# Fitting a nanobody to a (2Fe-2S)-binding protein

How does a binder cover a surface where oily side chains lie among acids? Burying nonpolar groups is generally favorable, but taking water away from a carboxylate is costly unless a polar partner replaces it. The target here, a (2Fe-2S)-binding protein from a Gracilibacteria bacterium, poses this problem on a site made mostly of loops.

Target sequence: MTQLRIENNKGELIKEVPIDVGRVLLSQLESHDIEIPNACRTGMCAACMCKIVSGSEHVIKNLRGEPAFPLGEDEVMTCIAGVKETDETIVLQTLYE

Starting nanobody: QVQLVETGGGLVQAGGSLRLSCVASGGTSSILIIGWFRQAPGKERDFVAGIRPIDDRTYYQDSVKGRFTISRDNAKNTVYLQMNSLKPEDTAVYYCKAFRRPSGSKYGNGDVWGRGTLVTVSS

Every structure and effect on binding below is a computed guess, presumably reasonable but never measured. Residues are numbered sequentially along each chain, without an antibody numbering scheme. Each trial changes the incumbent, the best design so far, in its recognition loops CDR1, CDR2 or CDR3, and changes carry forward only if the variant ranks better.

## Trial 1: L32Y, Y59L, P102L

Problem: What happens with L32Y in CDR1, Y59L in CDR2 and P102L in CDR3?

Solution: The variant ranks worse and cannot be placed reliably. In the starting binder, L32 rests on target A47, Y59 on target F69 and E75, and P102 on target A39. All these side chains change shape together, so none can be blamed alone.

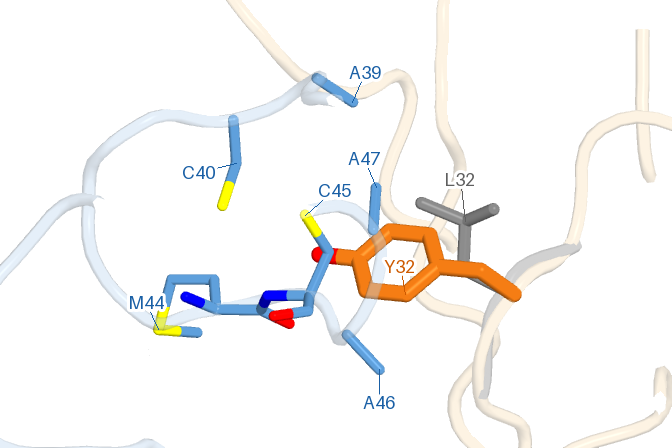
L32Y is overlaid on the starting pose near target M44, C45, A46 and A47, with the old side chain gray, the new orange and target residues blue. Dashes in these pictures mark polar contacts in a single prediction; a bond that most other predictions lack is treated as absent in the text.

## Trial 2: L32P, F99T

Problem: How does L32P fare alongside F99T in CDR3?

Solution: The calculation disfavors the pair and finds no dependable pose. Proline shortens the side chain facing target A47, while threonine replaces the ring lying against target M44 and C45. Both plausibly leave nonpolar surface uncovered.

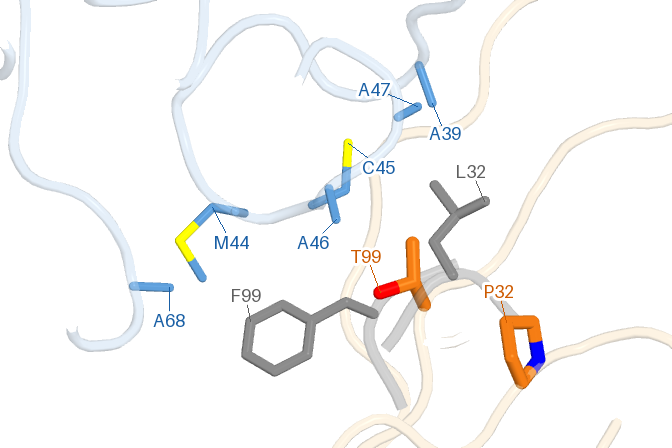
F99T and L32P are overlaid on the starting pose near target M44, C45 and A47.

## Trial 3: R57K, G104S

Problem: What follows from R57K in CDR2 and G104S in CDR3?

Solution: This design ranks better and becomes the incumbent. Where binder R57 forms a salt bridge with target E75, lysine pairs with both D74 and E75 and also packs against E75. Binder position 104 has no lasting contact either way, but nearby R101 gains a salt bridge with target E97. Fuller pairing of the target's acids may explain the gain, though neither change is tested alone.

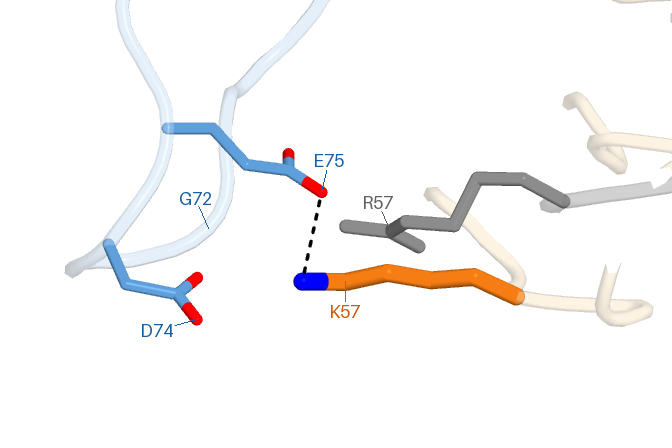
R57K appears beside target G72, D74 and E75.

## Trial 4: L32P, R52Y, R101F

Problem: Where do L32P, R52Y in CDR2 and R101F in CDR3 take the design?

Solution: It ranks far worse, with no trustworthy placement. The incumbent's L32 lies against target A46, A47 and Y96. Its R52 pairs with target E75 and touches L95, and its R101 pairs with target E97. Neutral rings cannot form those salt bridges, a likely cost on an acidic surface.

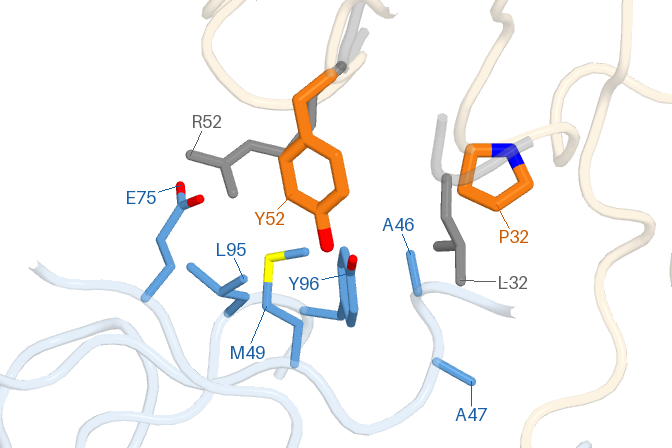
R52Y and L32P are overlaid on the earlier pose near target A46, E75, L95 and Y96.

## Trial 5: L32M, I54T

Problem: How does the calculation judge L32M with I54T in CDR2?

Solution: The combination is disfavored. Binder M32 keeps target A46 and Y96 but loses A47, and the smaller, polar T54 gives up isoleucine's contact with target Y96. Binder F99 also leaves target M44, while binder R101 trades its bridge to target E97 for packing on Y96. These scattered losses may add up.

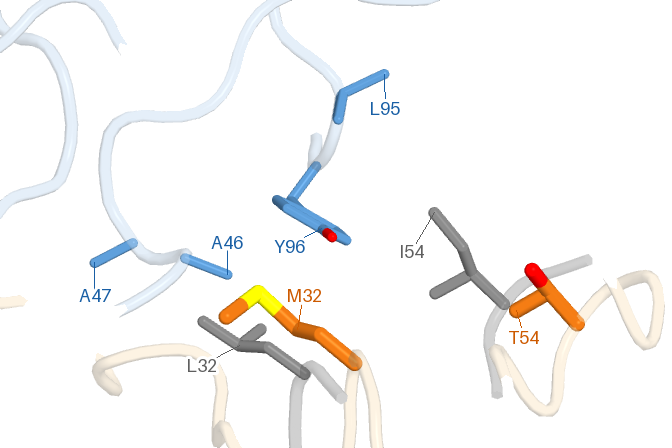
L32M and I54T appear with target A46, A47, L95 and Y96.

## Trial 6: R101Y, P102T, Y107D

Problem: What if CDR3 takes R101Y, P102T and Y107D together?

Solution: The result ranks far worse, and its pose is uncertain. The binder loses the charge facing target E97 and the rigid proline resting on target A39 and A47. Its Y107 only grazes target N38, A39 and R41, so the other changes seem likelier causes.

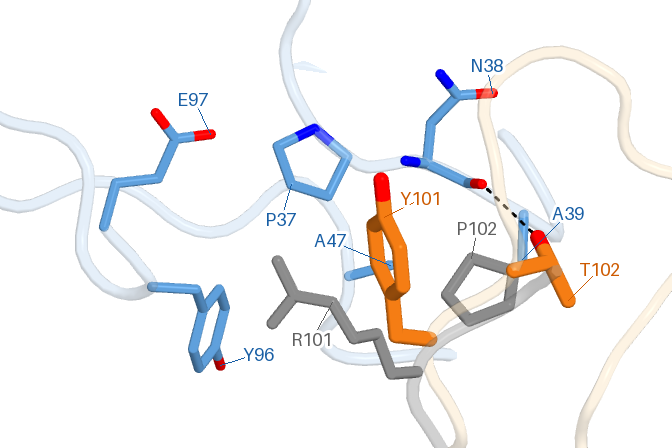
P102T and R101Y appear with target A39, A47, Y96 and E97.

## Trial 7: L32F, G108A

Problem: Does L32F, paired with G108A in CDR3, help or hurt?

Solution: The pair ranks worse. Binder F32 keeps target A46 but exchanges A47 and Y96 for M49 and L95, while binder position 108 stays at the fringe. In CDR3, K97 gains a hydrogen bond to the target M44 backbone, P102 reaches target P37, and F99 swaps target M44 for A46. Binder R101 loses target E97. With gains and losses so mixed, no single cause stands out.

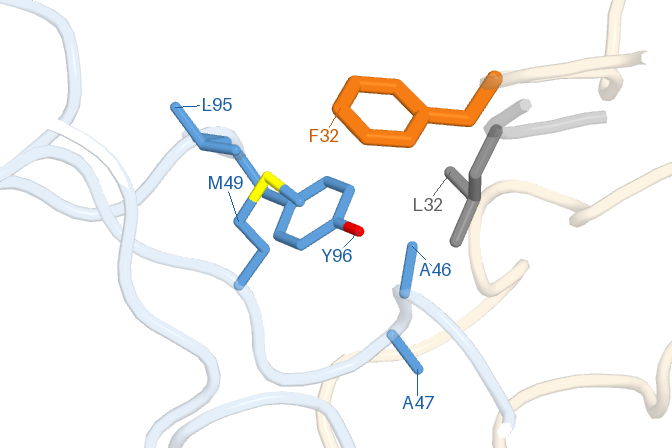
L32F appears among target A46, A47, M49, L95 and Y96.

## Trial 8: Y59V, R101Y

Problem: What comes of combining Y59V and R101Y?

Solution: The calculation strongly disfavors them and settles on no reliable complex. The incumbent's Y59 packs against target F69 and E75 and hydrogen-bonds to E75. Valine has neither the reach nor the hydroxyl for that double role, and R101Y again removes the charge facing target E97.

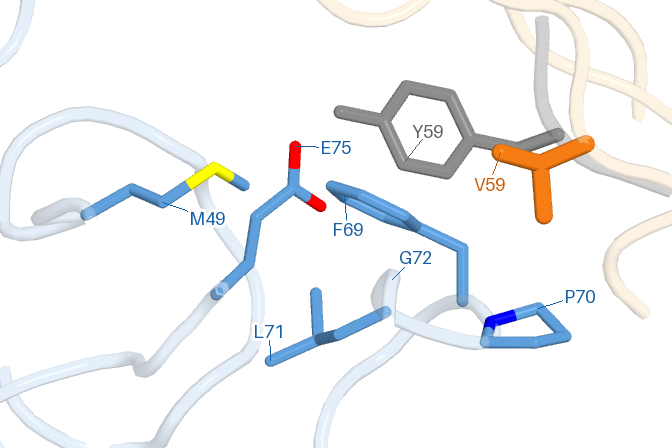
Y59V is overlaid on the earlier pose near target F69, P70 and E75.

## Trial 9: R100L, S103Y, G108A

Problem: What if CDR3 takes R100L, S103Y and G108A?

Solution: The variant is favored, and all three changes carry forward. Binder positions 100 and 103 make no persistent contact before or after. Binder A108 brushes target A39, where glycine brushes both A39 and C40. The binder even loses K57's bridge to target D74 and F99's contact with target M44. The contacts do not explain the gain, though altered loop conformation might.

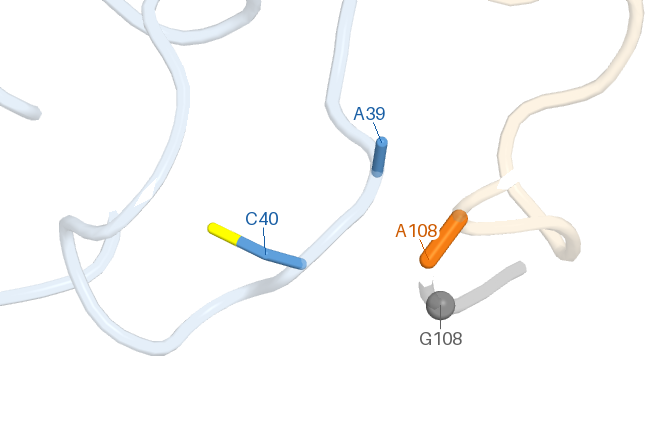
G108A appears near target A39 and C40.

## Trial 10: L32F, I33M

Problem: How does this incumbent respond to L32F and I33M, neighbors in CDR1?

Solution: The design ranks better and takes over as incumbent. Binder L32 touches target A47 and Y96, whereas F32 spreads across A46, M49, L95 and Y96. Binder M33 keeps target F69 and releases A46. In CDR3, K97 gains a hydrogen bond to the target M44 backbone, P102 reaches target P37, and R101 gives up target E97 while gaining packing on Y96. Binder R52 and I54 lose their packing on target L95 and Y96, respectively.

Unlike in trial 7, phenylalanine retains target Y96. Flexible methionine may make room for the ring, but the inherited R100L and S103Y could also matter.

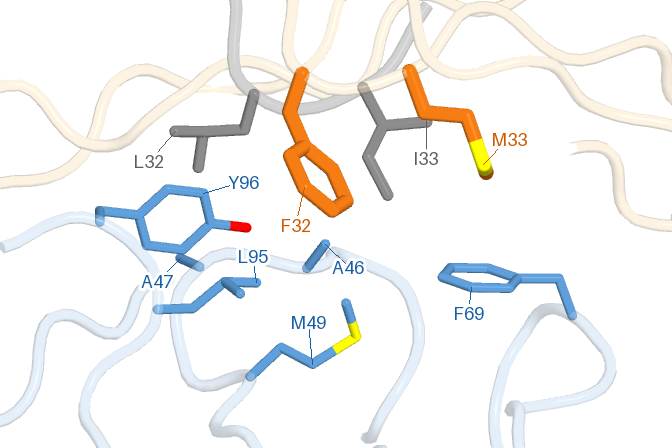
L32F and I33M appear with target A46, M49, F69, L95 and Y96.

## Trial 11: P102F, S104W

Problem: What do the aromatic changes P102F and S104W do in CDR3?

Solution: They rank far worse. Binder P102 sits against target P37, A47 and Y96, and binder S104 skims P37, yet neither new ring holds a contact. Binder R101 loses its hydrogen bond to the target Y96 backbone, and binder S105 its packing on target E35 and P37, although binder I54 regains Y96. The added bulk probably displaces this stretch of loop.

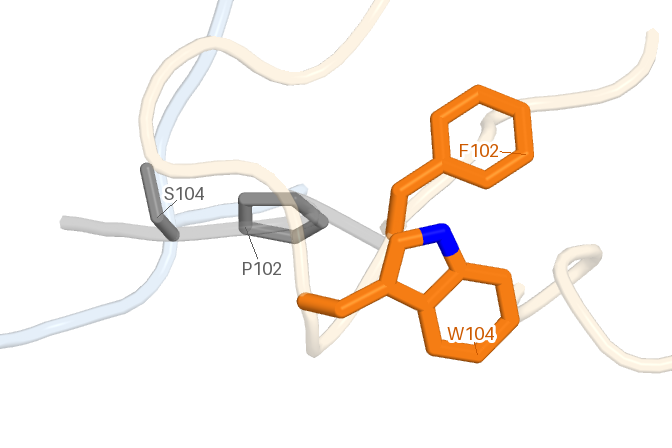
P102F and S104W are shown with the old binder overlaid on the new pose.

## Trial 12: F32P, R101F

Problem: How do F32P and R101F compare with the incumbent?

Solution: They are heavily disfavored. Binder P32 touches target A47 and Y96, with a backbone hydrogen bond to Y96, but abandons A46, M49 and L95. Binder F101 packs against target P37, A47 and Y96 without arginine's hydrogen bond to the Y96 backbone. Binder M33, R52 and I54 regain packing, while K97, F99 and P102 lose target M44, F69 and P37, respectively. The new contacts apparently cannot replace the old.

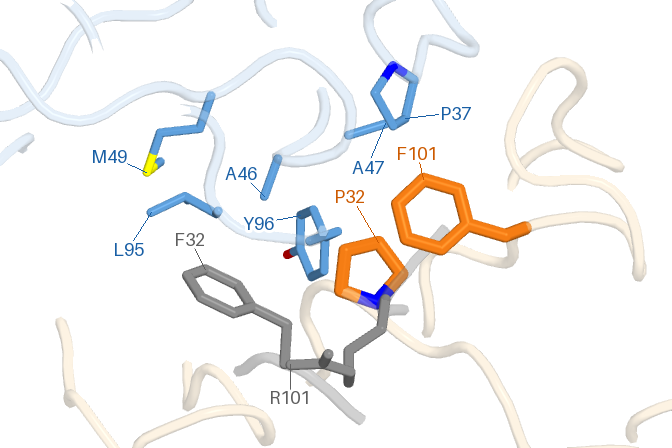
F32P and R101F appear with target P37, A47, M49, L95 and Y96.

## Trial 13: F99N, R101I

Problem: What is the effect of F99N with R101I?

Solution: The variant ranks far worse and lacks a credible pose. Polar asparagine replaces a ring covering target C45, A46 and F69. Isoleucine's side chain cannot donate a hydrogen bond to the target Y96 backbone. Either mismatch could contribute.

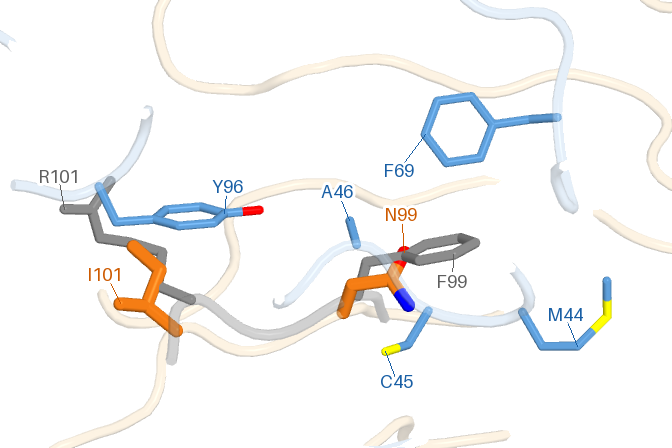
F99N and R101I are overlaid on the earlier pose near target C45, A46, F69 and Y96.

## Trial 14: I54V, G110D

Problem: Where does a design with I54V in CDR2 and G110D in CDR3 land?

Solution: It ranks better and becomes the incumbent. Neither position steadily touches the target before or after, and binder S105 loses packing on target E35 and P37, though it hydrogen-bonds to E35 in the new design. These contacts offer no clear reason for the improvement.

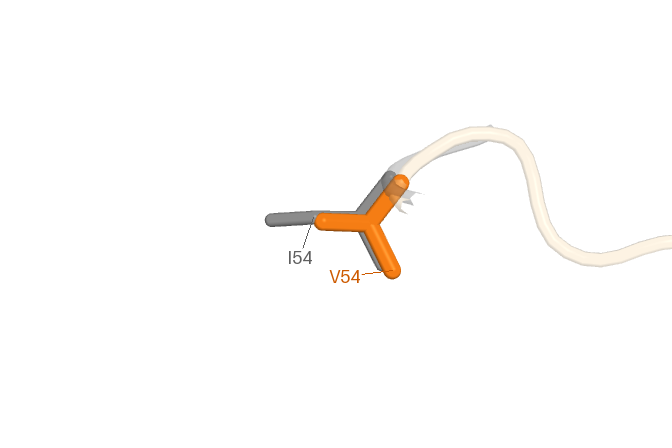
I54V is shown with no target residue near enough to draw.

## Trial 15: S105H, D111E

Problem: How do S105H and D111E fare in CDR3?

Solution: The calculation disfavors them. Binder S105 hydrogen-bonds to target E35, and binder D111 lightly touches target M44, C45 and A46. Neither replacement keeps a steady contact. Small serine may position its donor group in a way that larger side chains cannot.

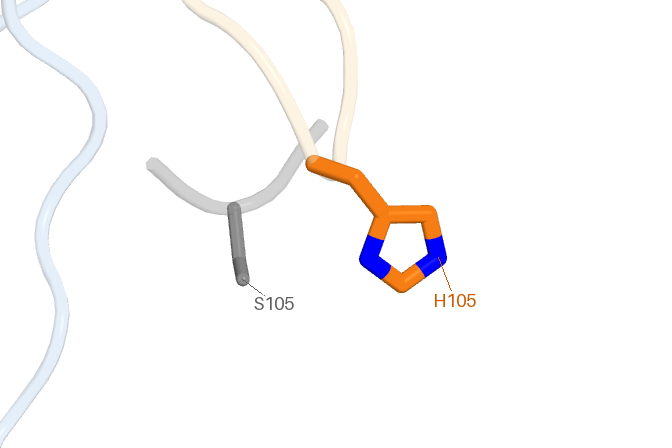
S105H is shown with the old binder overlaid on the new pose.

## Trial 16: F99G, D111R

Problem: What results from F99G together with D111R?

Solution: This pair ranks far worse, leaving the binder's placement unresolved. Glycine removes the ring lying on target C45 and F69 and loosens the backbone, while arginine reverses a charge at the interface's edge. Losing the ring is a plausible cause, consistent with trials 2 and 13.

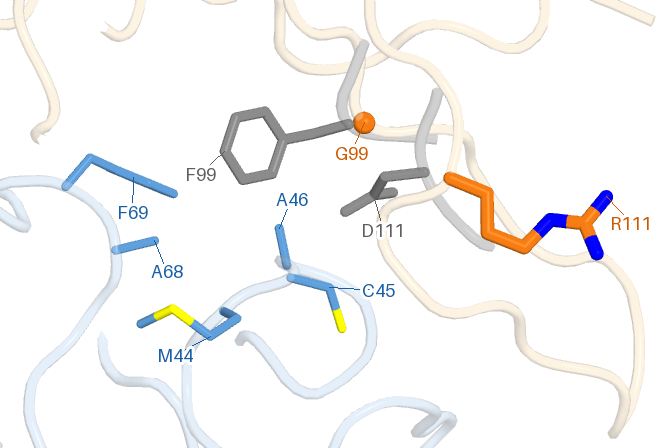
F99G and D111R are overlaid on the earlier pose near target M44, C45 and F69.

## Trial 17: Y59R, S105K

Problem: What happens when Y59R and S105K put positive charges near the target's acids?

Solution: The design is strongly disfavored. Binder R59 forms a salt bridge with target E75 and a hydrogen bond to the P70 backbone, but lacks tyrosine's packing on F69. Binder K105 leaves target E35 for Y96. Although binder R52 gains target D74 and binder F99 gains target A46, binder K57 loses E75 and binder F32 loses A46 and Y96. The added arginine may simply compete for an acid that already has partners.

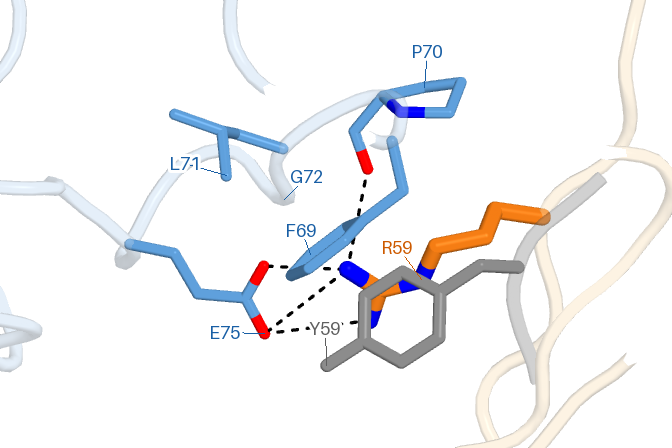
Y59R appears with target F69, P70 and E75.

## Trial 18: R52L, Y59L, S105F

Problem: How does the calculation treat the nonpolar changes R52L, Y59L and S105F?

Solution: They rank far worse, and no convincing pose emerges. The new side chains cannot reproduce binder R52's salt bridge or Y59's hydrogen bond to target E75, nor binder S105's hydrogen bond to target E35. Covering these acids with oily groups is probably costly.

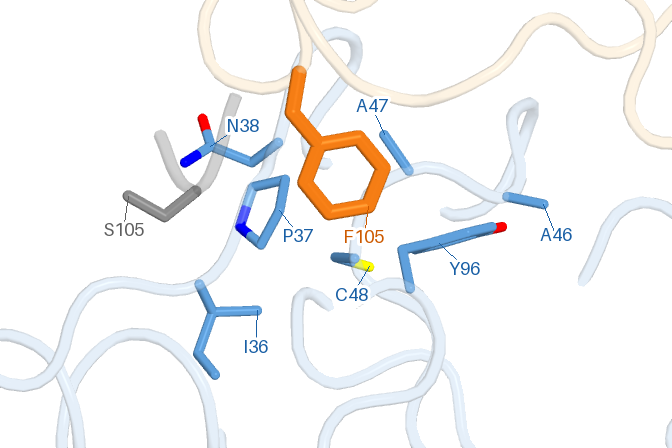
S105F is overlaid on the earlier pose near target I36, P37, N38 and Y96.

## What this target wants from a binder

The best design comes from trial 14 and carries L32F, I33M, I54V, R57K, R100L, S103Y, G104S, G108A and G110D. It ranks far better than the start, and its interface is predicted with confidence.

Final sequence: QVQLVETGGGLVQAGGSLRLSCVASGGTSSIFMIGWFRQAPGKERDFVAGIRPVDDKTYYQDSVKGRFTISRDNAKNTVYLQMNSLKPEDTAVYYCKAFLRPYSSKYANDDVWGRGTLVTVSS

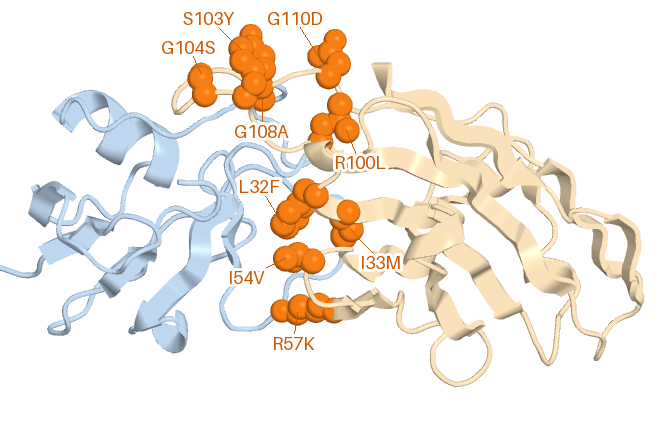
The whole complex shows the target in pale blue and the binder in pale orange, with side chains that differ from the start as orange spheres.

The predictions favor aromatic cover for the nonpolar surface: binder F32 on target A46, M49, L95 and Y96, binder F99 on target C45 and F69, and binder Y59 and framework F47 around that same F69. Phenylalanine at binder position 32 depends on context, and is favored in the design that also brings in M33. Compact binder P102 fits against target P37, A47 and Y96.

Around this patch, they favor well-placed polar partners. Target E75 takes binder R52, K57 and the Y59 hydroxyl, with K57 also reaching target D74. Target E35 takes binder S105 and packs against binder K106, and the target M44 backbone takes binder K97. Arginine is favored at binder position 101, where it ends up against target Y96, although its salt bridge to target E97 proves dispensable.

The predictions disfavor designs that put proline at binder position 32, shrink F99, replace R52, Y59, R101 or P102, or enlarge S105. Because every trial combines changes, these preferences are inferred from patterns, and none is established for a single residue.